# Side-chain replacements in a nanobody directed at a PadR family regulator

Target, a PadR family transcriptional regulator from unclassified Bacillota (possibly a single domain): MNIQFKKGVIELCVFSILSKKDHTAYELVKIISSSVKVPVGNLYPLLRHLTYEGLLETTMKEINGDSKKTYRLTKKGFEAKEIYLLEWQDIIYRVSNLIEED

Starting nanobody: EVQLVESGGGLVQPGGSLRLSCAASGVTFSNNAMGWFRQAPGKGREFVATHRNYNGRGRTNYADSVKGRFTISRDNAGNSVYLQMNSLRAEDTAVYYCLFYDLDSGFFGGGEPYWGQGTQVTVSS

The predicted pose of the binder on its target:
Amino acid sequence: MNIQFKKGVIELCVFSILSKKDHTAYELVKIISSSVKVPVGNLYPLLRHLTYEGLLETTMKEINGDSKKTYRLTKKGFEAKEIYLLEWQDIIYRVSNLIEED
Amino acid sequence: EVQLVESGGGLVQPGGSLRLSCAASGVTFSNNAMGWFRQAPGKGREFVATHRNYNGRGRTNYADSVKGRFTISRDNAGNSVYLQMNSLRAEDTAVYYCLFYDLDSGFFGGGEPYWGQGTQVTVSS
Repeated sequence: MNIQFKKGVIELCVFSILSKKDHTAYELVKIISSSVKVPVGNLYPLLRHLTYEGLLETTMKEINGDSKKTYRLTKKGFEAKEIYLLEWQDIIYRVSNLIEED
Repeated sequence: EVQLVESGGGLVQPGGSLRLSCAASGVTFSNNAMGWFRQAPGKGREFVATHRNYNGRGRTNYADSVKGRFTISRDNAGNSVYLQMNSLRAEDTAVYYCLFYDLDSGFFGGGEPYWGQGTQVTVSS
């Protein structure tokens, strides 16, 4: 799988998961790995980058007595998610047409 | 330069109808999406409906909150998009923004959306 396409798909997954609920990086890795079996070795740098771009933000949350960094989607991030979804829907449609050749 | 001009907003009673229009200029016909987002005070822009055009074939998507009440359509040339809004509710009150997005502008994060100036829809008795 092409690295840039794989990165974009992981970003869409991150946006979509966070649009429903805030999560720690560990929780995001767990959810994504259980569903799509993608190596998530670079998820932390990706989350840092998305935060720098203003698409995510962080807060410290007490979980089981520990203070843990929790990510959430910003207003800008919700807009980005919808654009990524448009691109995903379009690529799925185009690829499906090519494969089916009906 | 891409320009989008929305019209058709206004004040309407609950249960009423409005039809929004958006005319695009400065665009070439290619694979693109047009659609509608809305923004209530103090909130981010919320997806309403889109129409994706690829090789003359159109696909539509709707937010769950508007399914069955709103219908998106485009003209034959694809330079204008419309939103028929029926059975309007107080929670539909927002500024409605037209979107244009070039579907050929690249992979994830490669393109930028174009937004209109917005048209106010107010649903109040």

The site was largely helical, comprising target residues from E79 to R94 and the N-terminal F5, G8 and V9. The nanobody met it with all three complementarity-determining regions (CDRs) and framework residues F37, R45 and F47. Numbering is sequential along each chain and follows no antibody scheme.

All structures and binding outcomes described here were computed, not measured. Each variant was built from and compared with the working design, the best obtained up to that point. Replacements always refer to the nanobody.

## Y54→K + L103→Y

With Y54→K + L103→Y, the nanobody was expected to bind far less tightly. Y54 (CDR2) had rested against target Y93 and R94, and L103 (CDR3) against D90. The variant could not be placed reliably, although a lysine near R94 might have brought charge repulsion.

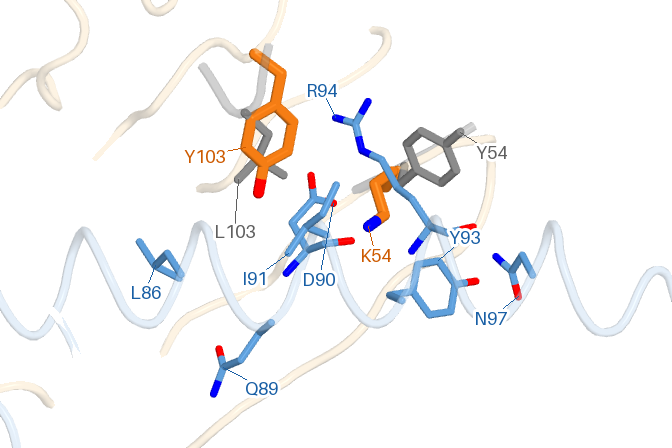
Y54→K + L103→Y superposed on the earlier pose near target D90, Y93 and R94, with old side chains gray, new ones orange and target residues blue. These views use one predicted model apiece and draw its polar contacts as dashes; only those that persist from model to model count as bonds in the text.

## R52→L + D104→L + G110→R

Predicted binding was diminished in mutant R52→L + D104→L + G110→R. R52 (CDR2) had hydrogen-bonded to target Q89, D104 (CDR3) had formed a salt bridge with R94, and G110 (CDR3) had lacked a stable contact. No dependable model emerged, but leucine could have supplied neither polar interaction.

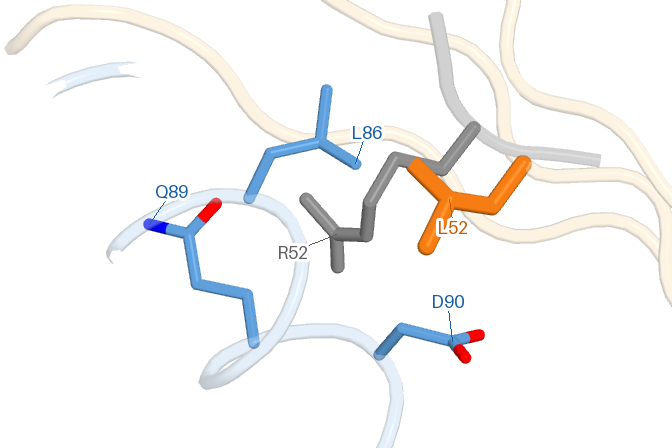
R52→L with target L86, Q89 and D90.

## Y101→W + F108→A

Modelled binding after Y101→W + F108→A, both in CDR3, was much weaker. Y101 had hydrogen-bonded to target E87, while F108 had lain among F5, G8, V9, Y84, E87 and W88. The new pose was uncertain; alanine presumably left that largely hydrophobic pocket unfilled, and tryptophan lacked the tyrosine hydroxyl.

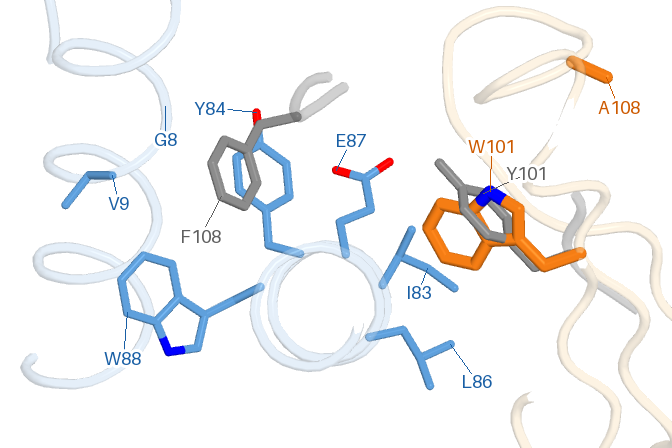
Y101→W + F108→A overlaid on the earlier pose beside target Y84, E87 and W88.

## A33→L + G109→Y

The A33→L + G109→Y variant was predicted to be a far worse binder than the working design. A33 (CDR1) had contacted target L86, and G109 (CDR3) had grazed Y84 and E87. Enlarging these small residues may have caused crowding, but there was no reliable pose in which to check this.

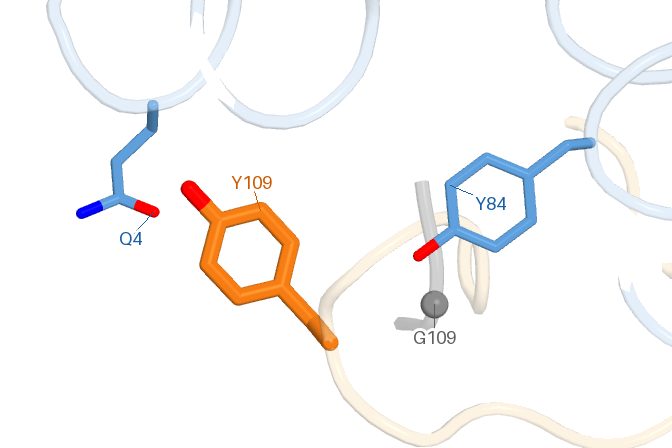
G109→Y superposed on the earlier pose near target Q4 and Y84.

## T50→F + Y54→S

According to the prediction, T50→F + Y54→S, both in CDR2, bound better than the working design. F50 retained the contact with target L86, offering it a larger nonpolar surface. S54 hydrogen-bonded to D90 and R94, where tyrosine had leaned on Y93 and R94. Nanobody R52 also gained a salt bridge with D90, and L103 reached L86. A small hydroxyl side chain plausibly suited this charged patch, though the two contributions were not separated. Both replacements were carried forward.

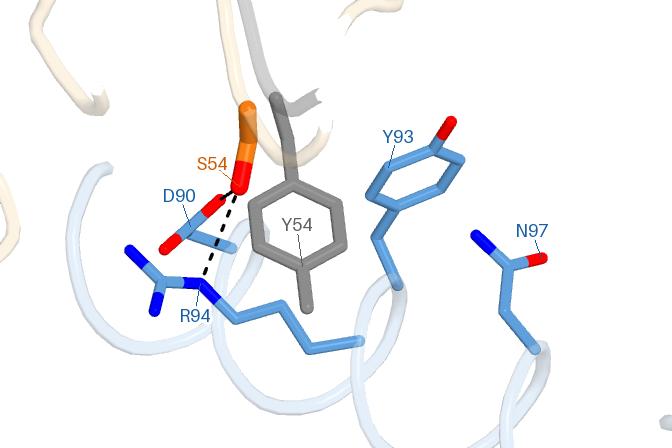
Y54→S with target D90, Y93 and R94.

## R57→P + L99→F

With R57→P + L99→F, the nanobody was expected to bind less tightly. Position 57 (CDR2) still met target Y93, and position 99 (CDR3) remained marginal to I83. Hydrogen bonds appeared elsewhere, but nanobody S54 lost its bond to D90, R59 left Y93, and Y101 left L86. Proline may have reshaped CDR2.

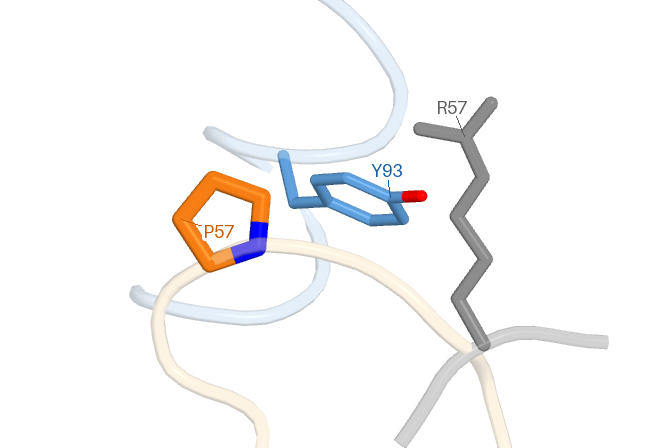
R57→P at target Y93, with the earlier nanobody overlaid on the new pose.

## S54→L + F107→H

Mutant S54→L + F107→H showed greatly diminished predicted binding and no well-defined pose. Leucine could not reproduce the serine's hydrogen bonds to target D90 and R94. Histidine made position 107 (CDR3) more polar where phenylalanine had contacted hydrophobic F5 and I91.

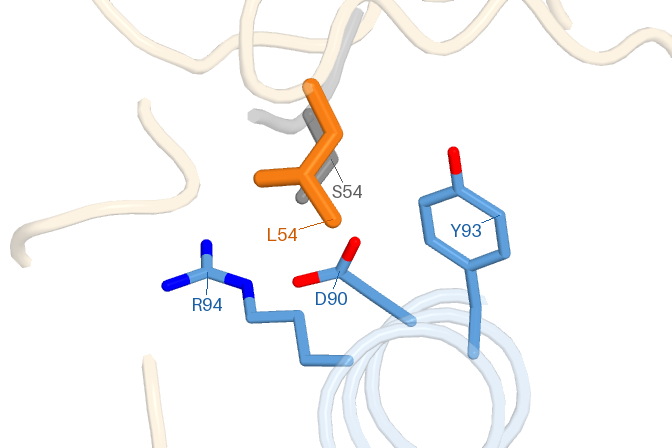
S54→L superposed on the earlier pose near target D90, Y93 and R94.

## N31→W + R52→I + S54→Y

Computed binding after N31→W + R52→I + S54→Y was much weaker. W31 (CDR1) lay against target R94, as asparagine had. I52 kept L86 but lost Q89 and the D90 salt bridge, while Y54 rested on Y93 and R94 without the serine's hydrogen bonds. Nanobody R57 and L103 also lost contacts. Removing polar partners from D90 was a likely cause.

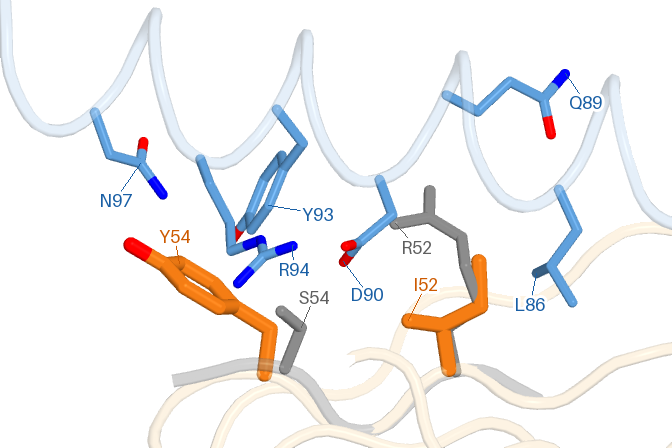
R52→I + S54→Y with target L86, Q89, D90, Y93 and R94.

## F107→Y + G111→R

The F107→Y + G111→R variant, altered in CDR3, was predicted to be a better binder than the working design. Y107 gave up target F5, kept I91, reached E87 and hydrogen-bonded to D90 and R94. R111 formed a salt bridge with E87 where glycine had made no lasting contact, and the backbone of nanobody F108 gained a hydrogen bond to Q4. Both new side chains complemented charged target residues, so either could have helped. Both were retained.

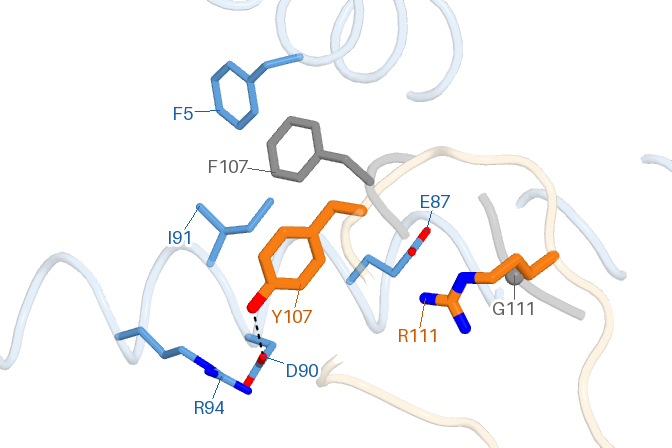
F107→Y + G111→R with target F5, E87, D90, I91 and R94.

## F50→L + Y101→F + R111→K

According to the prediction, F50→L + Y101→F + R111→K bound far worse than the working design. L50 still touched target L86. F101 kept its packing but lost the hydrogen bond to E87, and K111 only brushed I83 and E87, without a salt bridge. These conservative replacements thus deprived E87 of polar partners, which probably contributed.

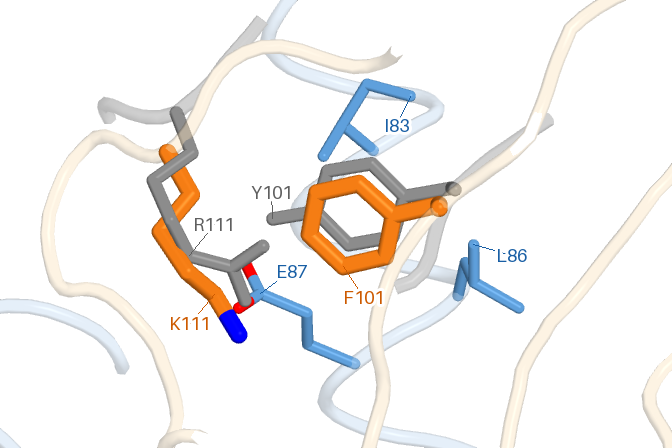
Y101→F + R111→K with target I83, L86 and E87.

## F50→L + E112→I

With F50→L + E112→I, the nanobody was expected to bind less tightly. L50 kept target L86, while position 112 (CDR3) exchanged a glancing contact with K76 for one with E53. The pose shifted: nanobody R52 paired with E87 but approached the like-charged R94, and N31, A33 and F37 lost contacts. Which replacement caused the shift was unclear.

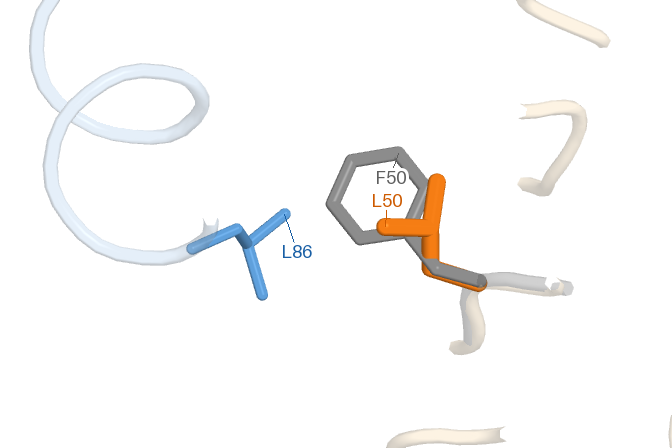
F50→L at target L86, with the earlier nanobody overlaid on the new pose.

## F50→H + Y107→I + F108→M

Predicted binding was sharply diminished in mutant F50→H + Y107→I + F108→M. H50 stayed on target L86, but neither I107 nor M108 held a stable contact, and the salt bridge from nanobody R45 to E79 disappeared. Hydrophobic character alone apparently could not substitute for the aromatic pair at 107 and 108.

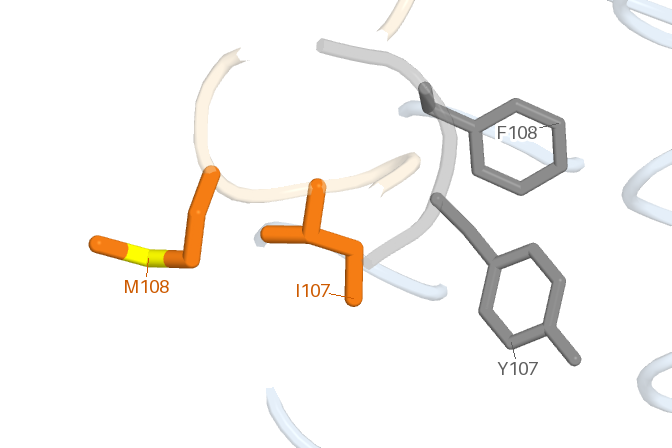
Y107→I + F108→M, with the earlier nanobody overlaid on the new pose and no target residue near enough to draw.

## E112→Y + P113→F

Modelled binding after E112→Y + P113→F, both in CDR3, was much weaker. E112 had skimmed target K76, and P113 had rested on I83. No trustworthy pose was obtained; added bulk or loss of the proline's backbone constraint may have disturbed the loop.

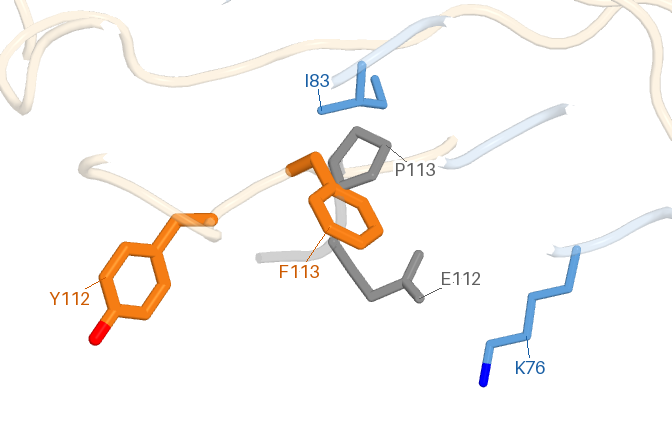
E112→Y + P113→F superposed on the earlier pose near target K76 and I83.

## S105→G + G109→A + G110→L

The S105→G + G109→A + G110→L variant, altered in CDR3, was predicted to be a better binder than the working design. Position 105 remained without a stable contact, and A109 grazed target Q4 and now Y84. L110 settled against L55 and Y84, whereas glycine had only skirted Y84. The backbone of nanobody F108 gained a hydrogen bond to Y84, although F108 lost packing with E87 and Y107 with D90. The leucine's hydrophobic contact was a plausible, but not isolated, source of the gain. All three replacements were carried forward.

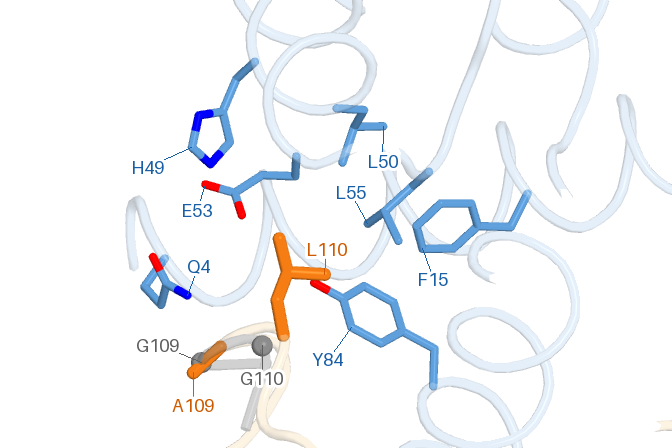
G109→A + G110→L with target Q4, L55 and Y84.

## R57→L + Y107→F + F108→W

According to the prediction, R57→L + Y107→F + F108→W bound far worse than the working design. L57 kept target Y93. F107 lost the hydrogen bonds to D90 and R94 and moved to G8, E87 and W88. W108 met only Q4, F5 and G8, without the earlier backbone hydrogen bonds, and nanobody L110 left L55. Tryptophan may have been too large for the pocket.

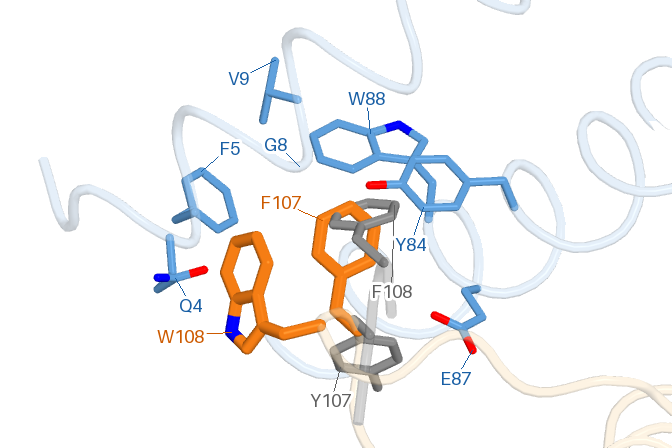
Y107→F + F108→W with target Q4, F5, G8, E87 and W88.

## Y107→Q + F108→T

With Y107→Q + F108→T, the nanobody was expected to bind far less tightly. Neither new residue engaged the target consistently, and nanobody L110 lost target Y84. These smaller polar side chains seemed unable to anchor the loop as the rings had.

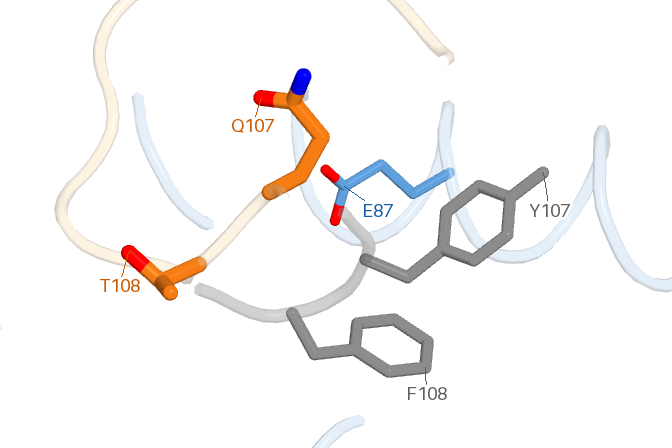
Y107→Q + F108→T near target E87, with the earlier nanobody overlaid on the new pose.

## S54→V + R111→T

Mutant S54→V + R111→T showed greatly diminished predicted binding. V54 touched target Y93 and R94 but could not supply the serine's hydroxyl bonds, and T111 lost the E87 salt bridge. Nanobody R52 and R57 also lost packing with D90 and Y93, respectively. The loss of polar pairing at both acidic residues probably mattered.

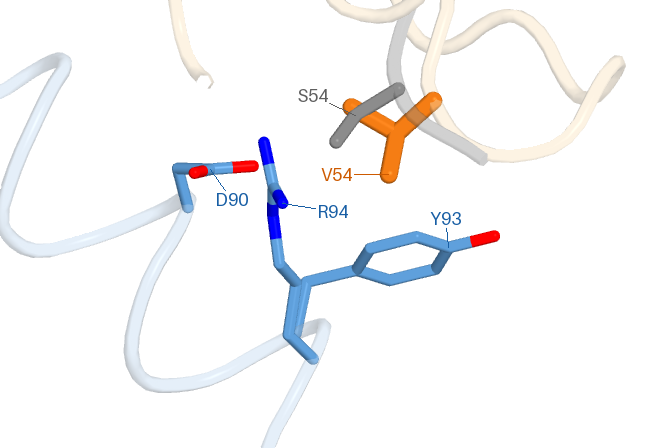
S54→V with target D90, Y93 and R94.

## The resulting design and what the target favored

The best design combined T50→F + Y54→S + S105→G + F107→Y + G109→A + G110→L + G111→R. It was predicted to bind far better than the starting nanobody, with moderate confidence in the modelled interface.

Its sequence was: EVQLVESGGGLVQPGGSLRLSCAASGVTFSNNAMGWFRQAPGKGREFVAFHRNSNGRGRTNYADSVKGRFTISRDNAGNSVYLQMNSLRAEDTAVYYCLFYDLDGGYFALREPYWGQGTQVTVSS

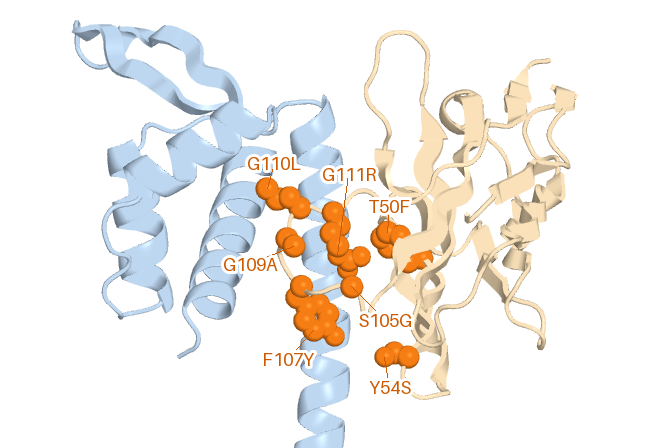
The final complex, with the target pale blue, the nanobody pale orange and side chains differing from the start as orange spheres.

Because replacements were always combined, preferences at single positions remained inferences. The predictions favored a hydrophobic anchor: nanobody F108 among target F5, G8, Y84, W88 and I91, extended by L110 against L55 and Y84, with F50 covering L86. They also favored polar partners for the charged helical face. Target E87 paired with the hydroxyl of Y101 and the guanidinium of R111. Target D90 and R94 were hydrogen-bonded by S54 and Y107 and formed salt bridges with R52 and D104, respectively.

The predictions disfavored variants that replaced F108, even with tryptophan, or removed these hydroxyls and salt bridges, even through lysine at 111. Variants that exchanged S54 for a larger, more hydrophobic residue, replaced F50 with leucine or histidine, or added bulk at 33 and 109 together or at 112 and 113 together were likewise predicted to bind less well.